Client: The target is a transposase zinc-ribbon domain-containing protein from Alphaproteobacteria, and the sequence I have may be only one domain of it. The binder is a nanobody, a single antibody domain. Numbering runs sequentially along each chain.
Target sequence: MAADLSNPIFHDETAAREWVEARVWPNGPVCPHCKEQNRATLMQGKTTRAGLYQCNACRQPFTVTVGTLYERSKVPLHTWLAVTFLMMSSKNGMSALQISHMIGRPYKTVWFLCHRIRESIRDNAATPLRPELAS
Starting binder sequence: EVQLVESGGGLVQAGGSLGLSCSASGLIFSLVVMGWYRQAPGKQREFVARIFIDGDTDYADTVKGRFTISRDNAKNTVYLQMNSLKPEDTAVYYCSSTDMLFWYYWGQGTLVTVSS

In silico complex, binder last:
Amino acid sequence: MAADLSNPIFHDETAAREWVEARVWPNGPVCPHCKEQNRATLMQGKTTRAGLYQCNACRQPFTVTVGTLYERSKVPLHTWLAVTFLMMSSKNGMSALQISHMIGRPYKTVWFLCHRIRESIRDNAATPLRPELAS
Amino acid sequence: EVQLVESGGGLVQAGGSLGLSCSASGLIFSLVVMGWYRQAPGKQREFVARIFIDGDTDYADTVKGRFTISRDNAKNTVYLQMNSLKPEDTAVYYCSSTDMLFWYYWGQGTLVTVSS
């Protein structure tokens, strides 16, 4: 059965962000700077970046991507998710060229994303599949 | 909230067969890799089998040819058919799920005992 990219998280930046937020913050936003939970306000305004929160305790701004692989990336979050999904969809993975064709992004961009994703898994090799503290 | 619930464990004689199932809720089943791990008394949890989103499978060398993992996306369920069971297959079997953030979810486990 082929991998299916129809889910909006793979092509709609708002859907992608909301999916990640729901997973990372199941009980509401957690400030990465001071660790206060649910002490942040979603910033709204015409010039405000989507998904930007301000912590009411330490006054620092943040998004769900702070401290993650995605932080400061110019590649949209939905593209990161699509590349990750295709890489994990099969036992042998999909080549960067195949992924590039499927999602319509330049080969060099996809190659870089694949490299970064594999590094992220490898850097956590001691713990990426550790089950003892999963709830 | 993600929940994985295993069933089908029990006592079986060596050479016998047993089927396990795991029902998943609180996740989008089509976006996750599903798998089985097991833990024998006094040993670390070890990989048994996984089934990828496209249906491709991967097995530990110790179970290849004897165990079969399958999934039913309509029922949000993953299965492990265990044939030609050996006493060394005795363990608590855990269902697992892995998503795009590489977060791991676990069931409570189901005990399989294989007597000689």
What does the binding site look like?

Consultant: It is mostly greasy, with charge at its edges. Target residues Phe10, Trp19, Leu81, Phe85 and Met88 form a hydrophobic patch, with Ile117 and Ile121 nearby. Arg23 supplies positive charge on one side; Ser89, Ser90 and Lys91 form a more polar rim on another. Structures and binding outcomes alike are computed, not measured.

Client: And how does the starting nanobody sit on it?

Consultant: In the model, CDR3 covers the patch: binder Met100 sits against Phe10, Trp19, Leu81, Thr84, Phe85 and Met88, while Asp99 forms a salt bridge with Arg23. CDR2 lies along the rim through Phe52, Ile53, Asp54, Asp56 and Asp58. CDR1 adds Leu31, against Phe10 and Phe85. This design is the first template.

Client: Start with CDR2. Is binding gained or reduced with F52G?

Consultant: Reduced, by a large predicted margin, so the template stays. Phe52 rests on target Ser89, Ser90 and Lys91. Gly52 is not placed reliably in the model, so its contacts can't be read. The likely reason is size: glycine has no side chain to cover the rim.

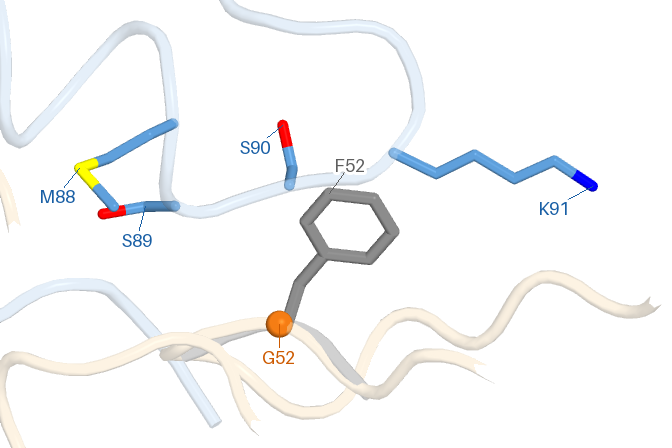
Close-up of F52G near target Met88, Ser89, Ser90 and Lys91, with the old side chain gray, the new residue orange and the target residues blue. Throughout, dashed lines are the polar contacts of just the one model drawn; the text follows the consensus of the predictions, so the two can differ.

Client: In CDR3, what is the likely effect of M100S?

Consultant: Likely a large loss in binding, and the template is kept. Met100 touches Phe10, Trp19, Leu81, Thr84, Phe85 and Met88; Ser100 keeps only Thr84. Elsewhere, binder Thr98 picks up Met88 and Leu101 picks up Val20, which evidently doesn't compensate. A small polar side chain probably can't fill this greasy site.

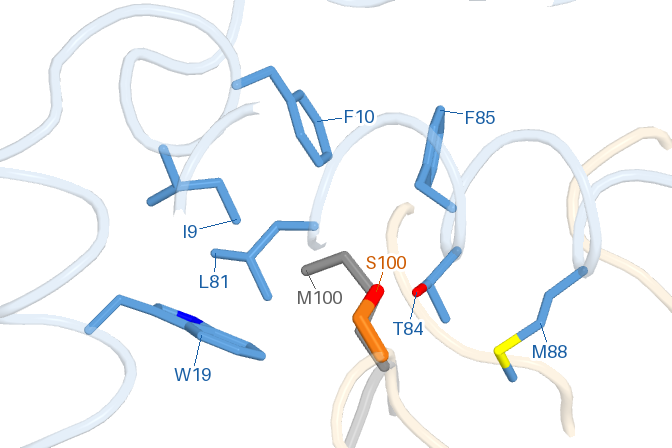
Close-up of M100S with target Ile9, Phe10, Trp19, Leu81, Thr84, Phe85 and Met88.

Client: Next, D99W together with Y104D. True or false: the binder no longer binds the target as well as the template?

Consultant: True; it is predicted to bind far less well, and neither change is kept. Asp99 holds the salt bridge with Arg23, while Tyr104 only grazes Pro128 and Leu129. Neither new residue has a dependable modelled position. Tryptophan can't replace aspartate's negative charge opposite Arg23, which may explain part of the loss, but the two changes can't be separated.

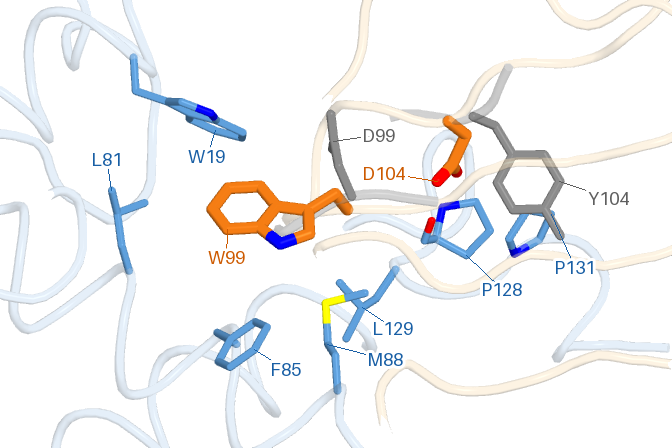
Close-up of D99W and Y104D with target Trp19, Leu81, Phe85, Met88, Pro128, Leu129 and Pro131.

Client: Is the variant with R50Q, D54N and M100Y predicted to be the better binder here?

Consultant: No, it is predicted to be much worse, and the template is unchanged. Arg50 makes no steady contact with the target. Asp54 shares a backbone-to-backbone hydrogen bond with Ser89 and also touches Ser90, and Met100 covers the hydrophobic patch. The model can't place any of the three replacements with certainty, so the contacts don't explain the drop or say which change causes it.

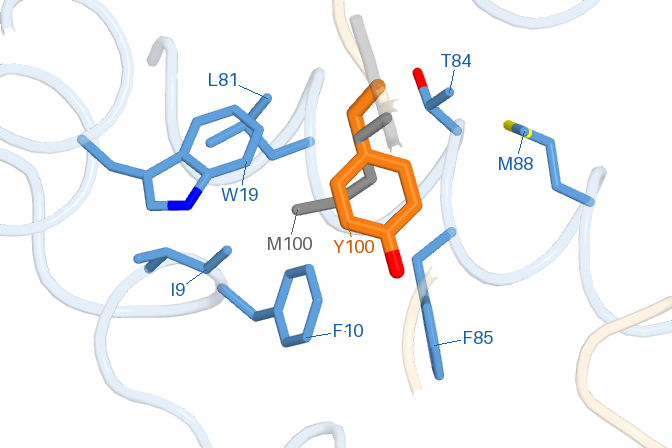
Close-up of M100Y with target Ile9, Phe10, Trp19, Leu81, Thr84, Phe85 and Met88.

Client: Does combining I53T, M100F and L101Y compromise recognition of the target?

Consultant: Yes, recognition is predicted to be badly compromised, so none of the three is carried forward. Phe100 keeps all of Met100's contacts and adds Ile9. Thr53 keeps Phe85 and the backbone bond to Ser89, but loses side-chain contact with Ser89. Tyr101 keeps Trp19 and Tyr70 but loses Arg23, and binder Tyr105 loses its hydrogen bond to Arg23. Weaker engagement of Arg23 may contribute, though these losses look small beside the size of the drop.

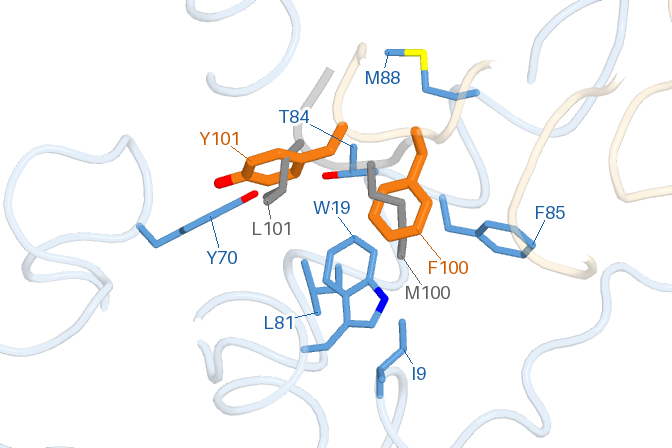
Close-up of M100F and L101Y with target Ile9, Trp19, Tyr70, Leu81, Thr84, Phe85 and Met88.

Client: Take position 53 alone, then. Is the I53M variant a poorer binder than the template?

Consultant: No, it is predicted to be a better binder, and it becomes the new template. Ile53 touches Phe85 and Ser89 and has a backbone hydrogen bond with Ser89. Met53 keeps all of that and adds Met88. Its longer, unbranched side chain probably reaches further across the greasy surface. Two contacts elsewhere disappear: Met100 with Leu81, and Leu101 with Tyr70.

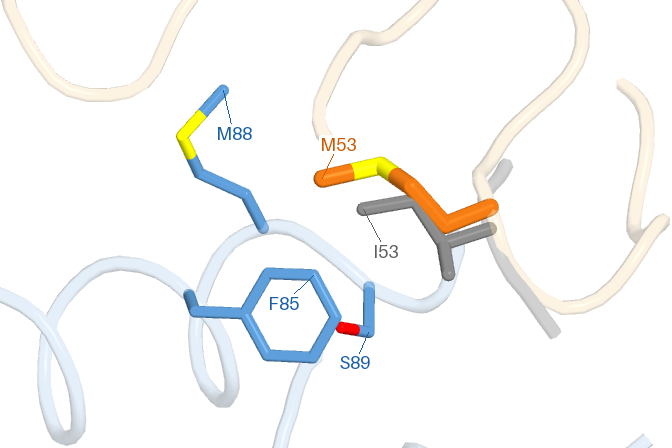
Close-up of I53M with target Phe85, Met88 and Ser89.

Client: With Met53 in the template, is binding gained or reduced by S30P plus M100D?

Consultant: Reduced, by a large predicted margin; the Met53 template stands. Ser30 only brushes Phe85, whereas Met100 still covers Phe10, Trp19, Thr84, Phe85 and Met88. Neither new residue is modelled reliably. A charged aspartate is poorly suited to such a hydrophobic site, a plausible cause, although proline's share is unknown.

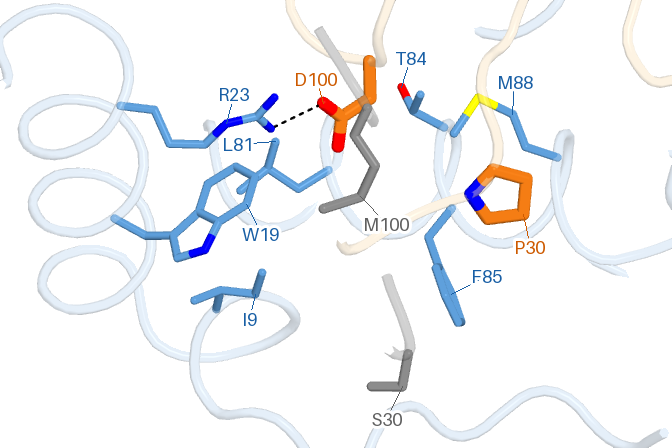
Close-up of M100D and S30P with target Ile9, Trp19, Arg23, Leu81, Thr84, Phe85 and Met88.

Client: What is the likely effect of I28L, D58E and T98R together?

Consultant: Likely no real change in binding, so the template stays as it is. Leu28 retains Ile28's light touch on Asn7 and Trp19 and also grazes Arg23. Glu58 has a looser hold on Lys91 than Asp58 does. Arg98 keeps a slight contact with Met88 and adds one with Ile121. These are mostly edge contacts, and position 58 keeps its negative charge, which may be why the set is tolerated.

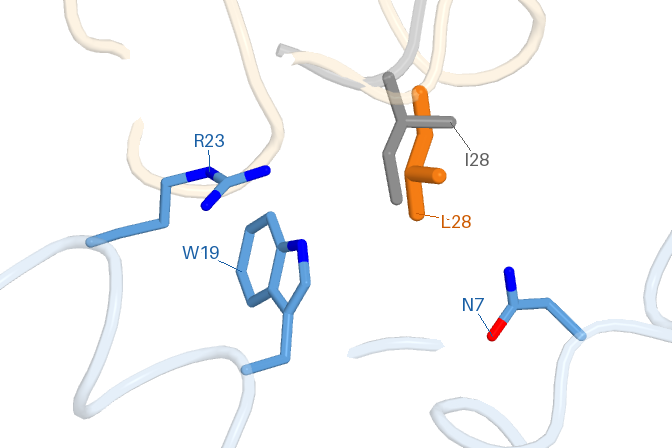
Close-up of I28L with target Asn7, Trp19 and Arg23.

Client: Now D56Y alone. True or false: the binder no longer binds as well as the template?

Consultant: True; the prediction is a much weaker binder, and Asp56 stays. Tyr56 still touches Lys91, as Asp56 does. Met100 even regains Leu81, and Leu101 regains Tyr70, while Met53 loses its backbone hydrogen bond with Ser89. The likeliest cost is the lost negative charge beside the positively charged lysine: contact is retained, but its chemistry is different.

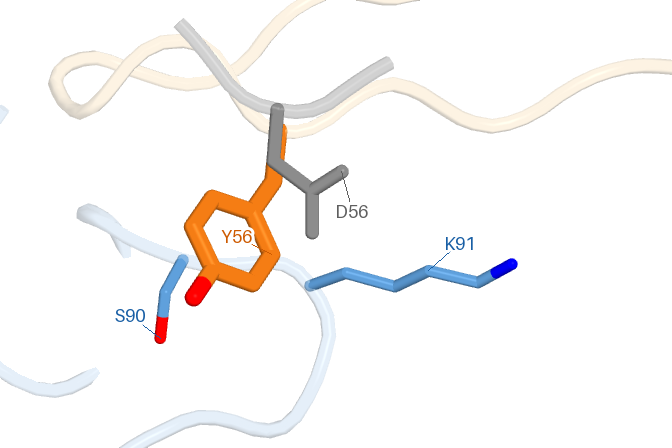
Close-up of D56Y with target Ser90 and Lys91.

Client: Back to position 52. Is the F52M variant predicted to be the better binder?

Consultant: No, it is predicted to be worse, though the fall isn't described as a large one. The template keeps Phe52. Met52 stays on Ser90 and Lys91 but lets go of Ser89, and that lost coverage may matter. Met53 also loses its backbone bond with Ser89. There are gains: Asp56's side chain bonds to the backbone of Lys91, Thr57's backbone bonds to Lys91, and Leu101 touches Tyr70. They don't rescue the prediction.

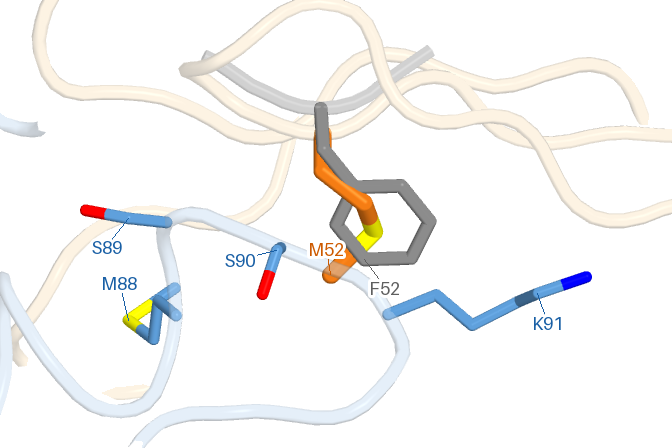
Close-up of F52M with target Met88, Ser89, Ser90 and Lys91.

Client: Does the combination of L27K, L31R and D56Y compromise recognition?

Consultant: Yes, severely, according to the prediction, and the template is retained. Leu27 lightly touches Arg23, Leu31 sits on Phe10 and Phe85, and Asp56 meets Lys91. None of the new side chains has a trustworthy modelled position. D56Y alone is already predicted to be very harmful, so it may account for much of this result; the lysine and arginine can't be judged separately.

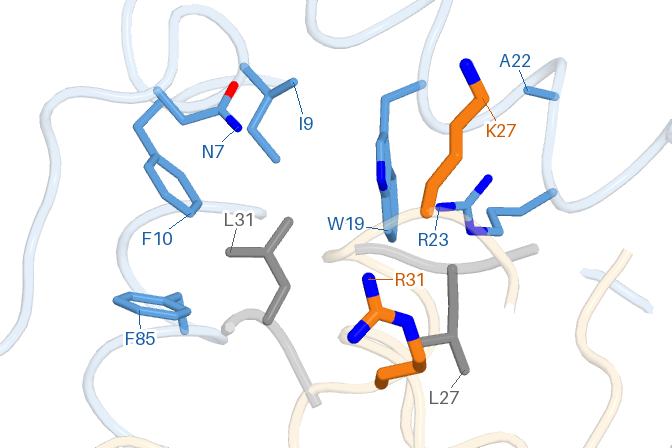
Close-up of L31R and L27K with target Asn7, Ile9, Phe10, Trp19, Ala22, Arg23 and Phe85.

Client: Is the variant with F52H and M53L a poorer binder than the template?

Consultant: Yes, a far poorer binder by prediction, so Phe52 and Met53 remain. His52 keeps Ser90 and Lys91 but loses Ser89. Leu53 keeps Phe85, Met88 and Ser89 as side-chain contacts, without the backbone bond to Ser89. Binder Val33 gains Met88. Histidine is smaller and more polar than phenylalanine, which may weaken its cover of the rim, but the pair was changed together.

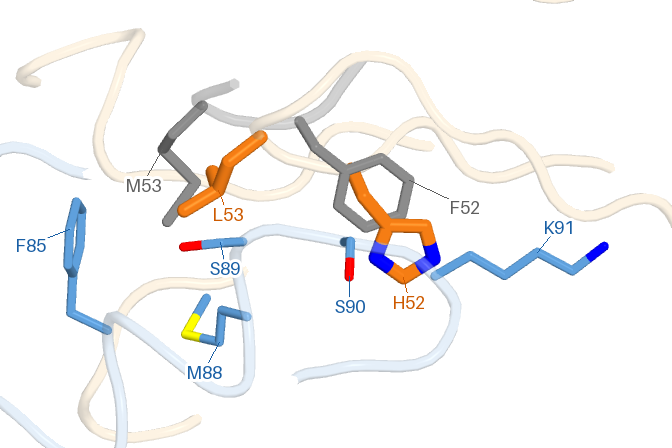
Close-up of F52H and M53L with target Phe85, Met88, Ser89, Ser90 and Lys91.

Client: Is binding gained or reduced with M53D, L101D and F102Y?

Consultant: Reduced, again by a large predicted margin, and the template doesn't move. Met53 covers Phe85, Met88 and Ser89; Leu101 touches Trp19 and Arg23; Phe102 reaches Thr84, Met88, Ile117 and Ile121. The replacements aren't placed with confidence. Putting two acids where greasy side chains sat is a reasonable suspect, but no single change can be blamed.

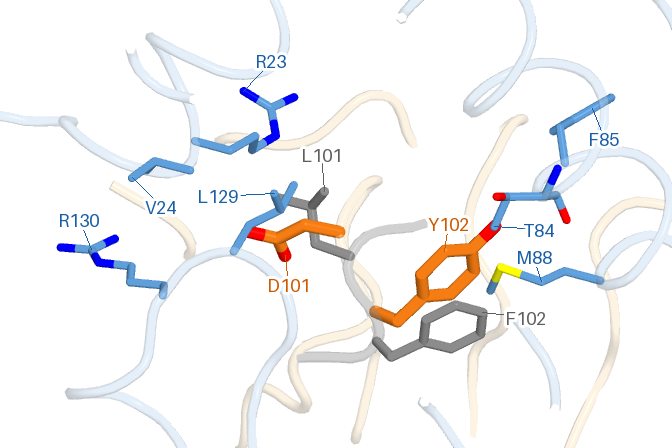
Close-up of F102Y and L101D with target Arg23, Val24, Thr84, Phe85, Met88, Leu129 and Arg130.

Client: What is the likely effect of I28L, L101W and F102L?

Consultant: Likely a large loss in binding, so all three are left out. Trp101 keeps Trp19 and spreads to Val20, Val24, Thr68, Tyr70 and Leu77, but gives up Arg23. Leu102 keeps Thr84 and Ile121 while losing Met88 and Ile117. Leu28 still grazes Trp19. Around them, Val33 gains Met88 and Asp99 packs against Trp19 and Arg23, while Met53's backbone bond, Met100's contact with Met88 and Trp103's with Arg23 all go. Tryptophan's bulk may be displacing its neighbors; more contact at one position doesn't guarantee a better interface.

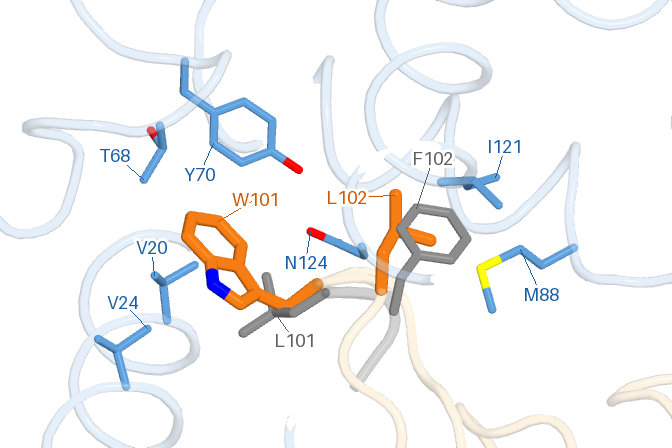
Close-up of L101W and F102L with target Val20, Val24, Thr68, Tyr70, Met88, Ile121 and Asn124.

Client: Try L101Y with F102M. True or false: the binder no longer binds as well as the template?

Consultant: True; it is predicted to bind far less well, and Leu101 and Phe102 stay. Leu101 contacts Trp19 and Arg23, and Phe102 contacts Thr84, Met88, Ile117 and Ile121. With no reliable placement for either new residue, the contacts offer no explanation, nor do they separate the two changes.

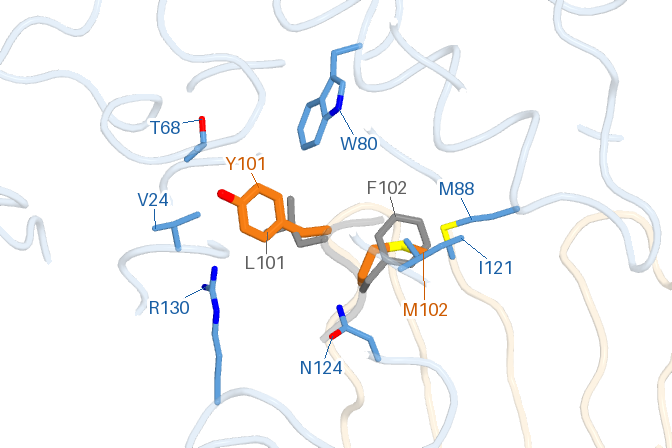
Close-up of L101Y and F102M with target Val24, Thr68, Trp80, Met88, Ile121, Asn124 and Arg130.

Client: Is the variant with L31T and M100L predicted to be the better binder?

Consultant: Yes, predicted better, and both changes enter the template alongside Met53. Thr31 keeps Leu31's contacts with Phe10 and Phe85. Leu100 keeps Phe10, Trp19, Thr84 and Phe85 but drops Met88. The contacts therefore don't explain the gain. Leucine does keep position 100 hydrophobic, which plausibly suits the patch, but the credit can't be divided between the pair.

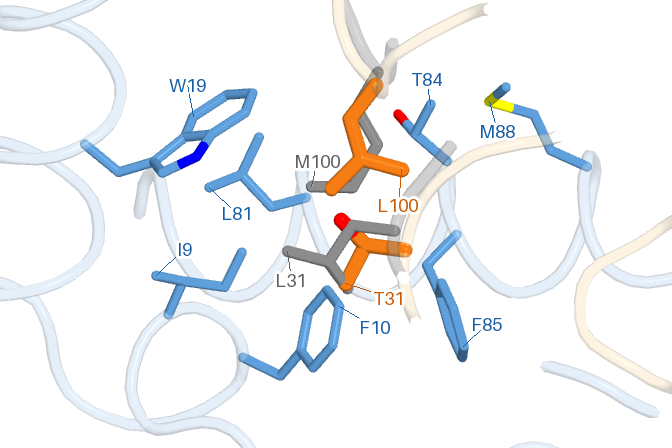
Close-up of M100L and L31T with target Ile9, Phe10, Trp19, Leu81, Thr84, Phe85 and Met88.

Client: From that template, does adding S30A, D54N and W103R compromise recognition?

Consultant: No, recognition is predicted to improve, and all three join the template. Ala30 still only brushes Phe85. Asn54 keeps the backbone bond with Ser89 and the contacts with Ser89 and Ser90. Trp103 packs against Arg23; Arg103 instead uses its side chain to hydrogen-bond to Arg23's backbone. Asp56's side chain now bonds to Lys91's backbone, and Tyr104 touches Leu129. The added polar links may help, but the three changes aren't tested apart.

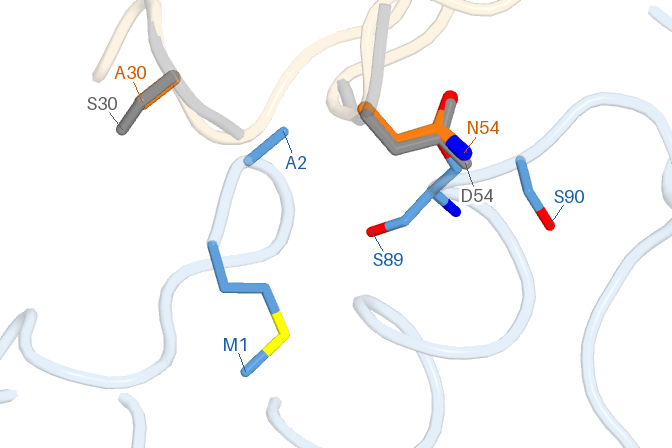
Close-up of D54N and S30A with target Met1, Ala2, Ser89 and Ser90.

Client: Is the variant with F52L, T57S and Y104Q a poorer binder than this template?

Consultant: No, it is predicted to be an equivalent binder, and the template is kept. Leu52 holds on to Ser89, Ser90 and Lys91, which may explain why it is tolerated. Ser57 keeps a faint touch on Lys91. Gln104 loses Leu129, Met53 loses its backbone bond with Ser89, and Arg103 loses its bond to Arg23's backbone, all without a clear predicted penalty.

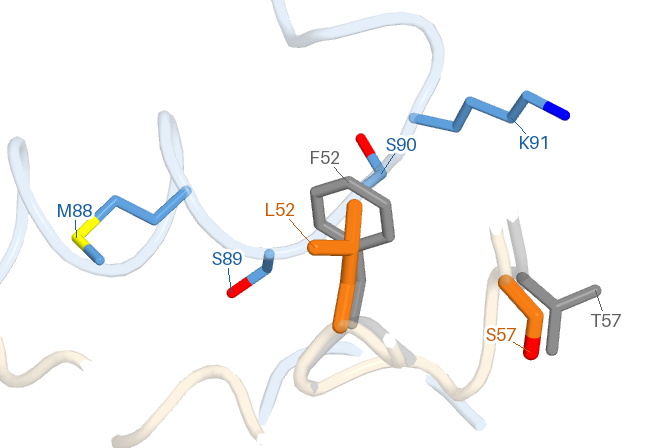
Close-up of F52L and T57S with target Met88, Ser89, Ser90 and Lys91.

Client: Which design is the overall best, then?

Consultant: The template that carries S30A, L31T, I53M, D54N, M100L and W103R. It is predicted to bind far better than the starting nanobody.
Final binder sequence: EVQLVESGGGLVQAGGSLGLSCSASGLIFATVVMGWYRQAPGKQREFVARIFMNGDTDYADTVKGRFTISRDNAKNTVYLQMNSLKPEDTAVYYCSSTDLLFRYYWGQGTLVTVSS

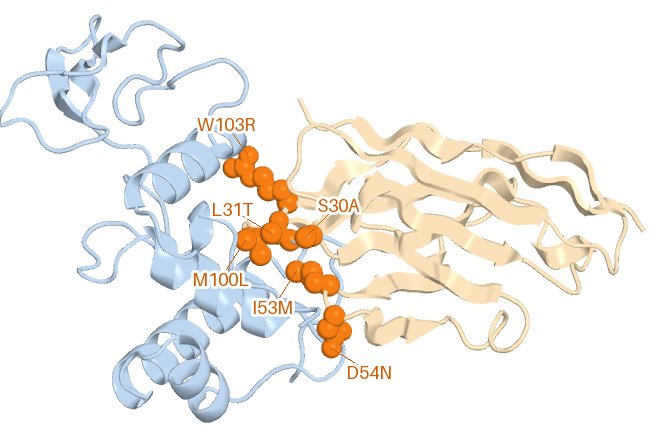
The whole final complex, with the target pale blue, the binder pale orange and the side chains that differ from the start shown as orange spheres.

Client: What does this target want from a binder?

Consultant: The predictions favor a greasy center with charge matched at the edges. At position 100, a medium-sized hydrophobic side chain suits the patch around Phe10, Trp19 and Phe85. Leucine appears in an improved pair, while serine alone is heavily penalized. Aspartate, tyrosine and phenylalanine also appear in failing combinations, so their individual effects are less certain.

Client: And the rest of CDR3?

Consultant: Keep Leu101 and Phe102. Every variant that alters them is predicted to be far worse, though always with other changes present. Keep Asp99 for its salt bridge with Arg23; its replacement was tried only alongside Y104D. Arg103 is favored as part of a group, and position 104 seems to tolerate glutamine.

Client: What about CDR2 and CDR1?

Consultant: Position 52 needs a side chain that covers Ser89, Ser90 and Lys91. Phenylalanine does this, and leucine looks acceptable in combination; glycine and methionine are each predicted to weaken binding. Methionine at 53 has the clearest support, because it improves the prediction on its own. Asp56 should stay acidic beside Lys91, since tyrosine there is strongly disfavored. Asp58 also pairs with Lys91, and glutamate seems tolerated. Asn54 and, in CDR1, Ala30 and Thr31 fit the best design, but their separate contributions are unknown.

Client: What should a designer avoid?

Consultant: The predictions argue against polar or charged side chains in the central patch, loss of the acid facing Lys91, and bare gaps along the Ser89 to Lys91 rim. They also caution against judging by contacts alone: some variants gain contacts and are still predicted to bind far less well.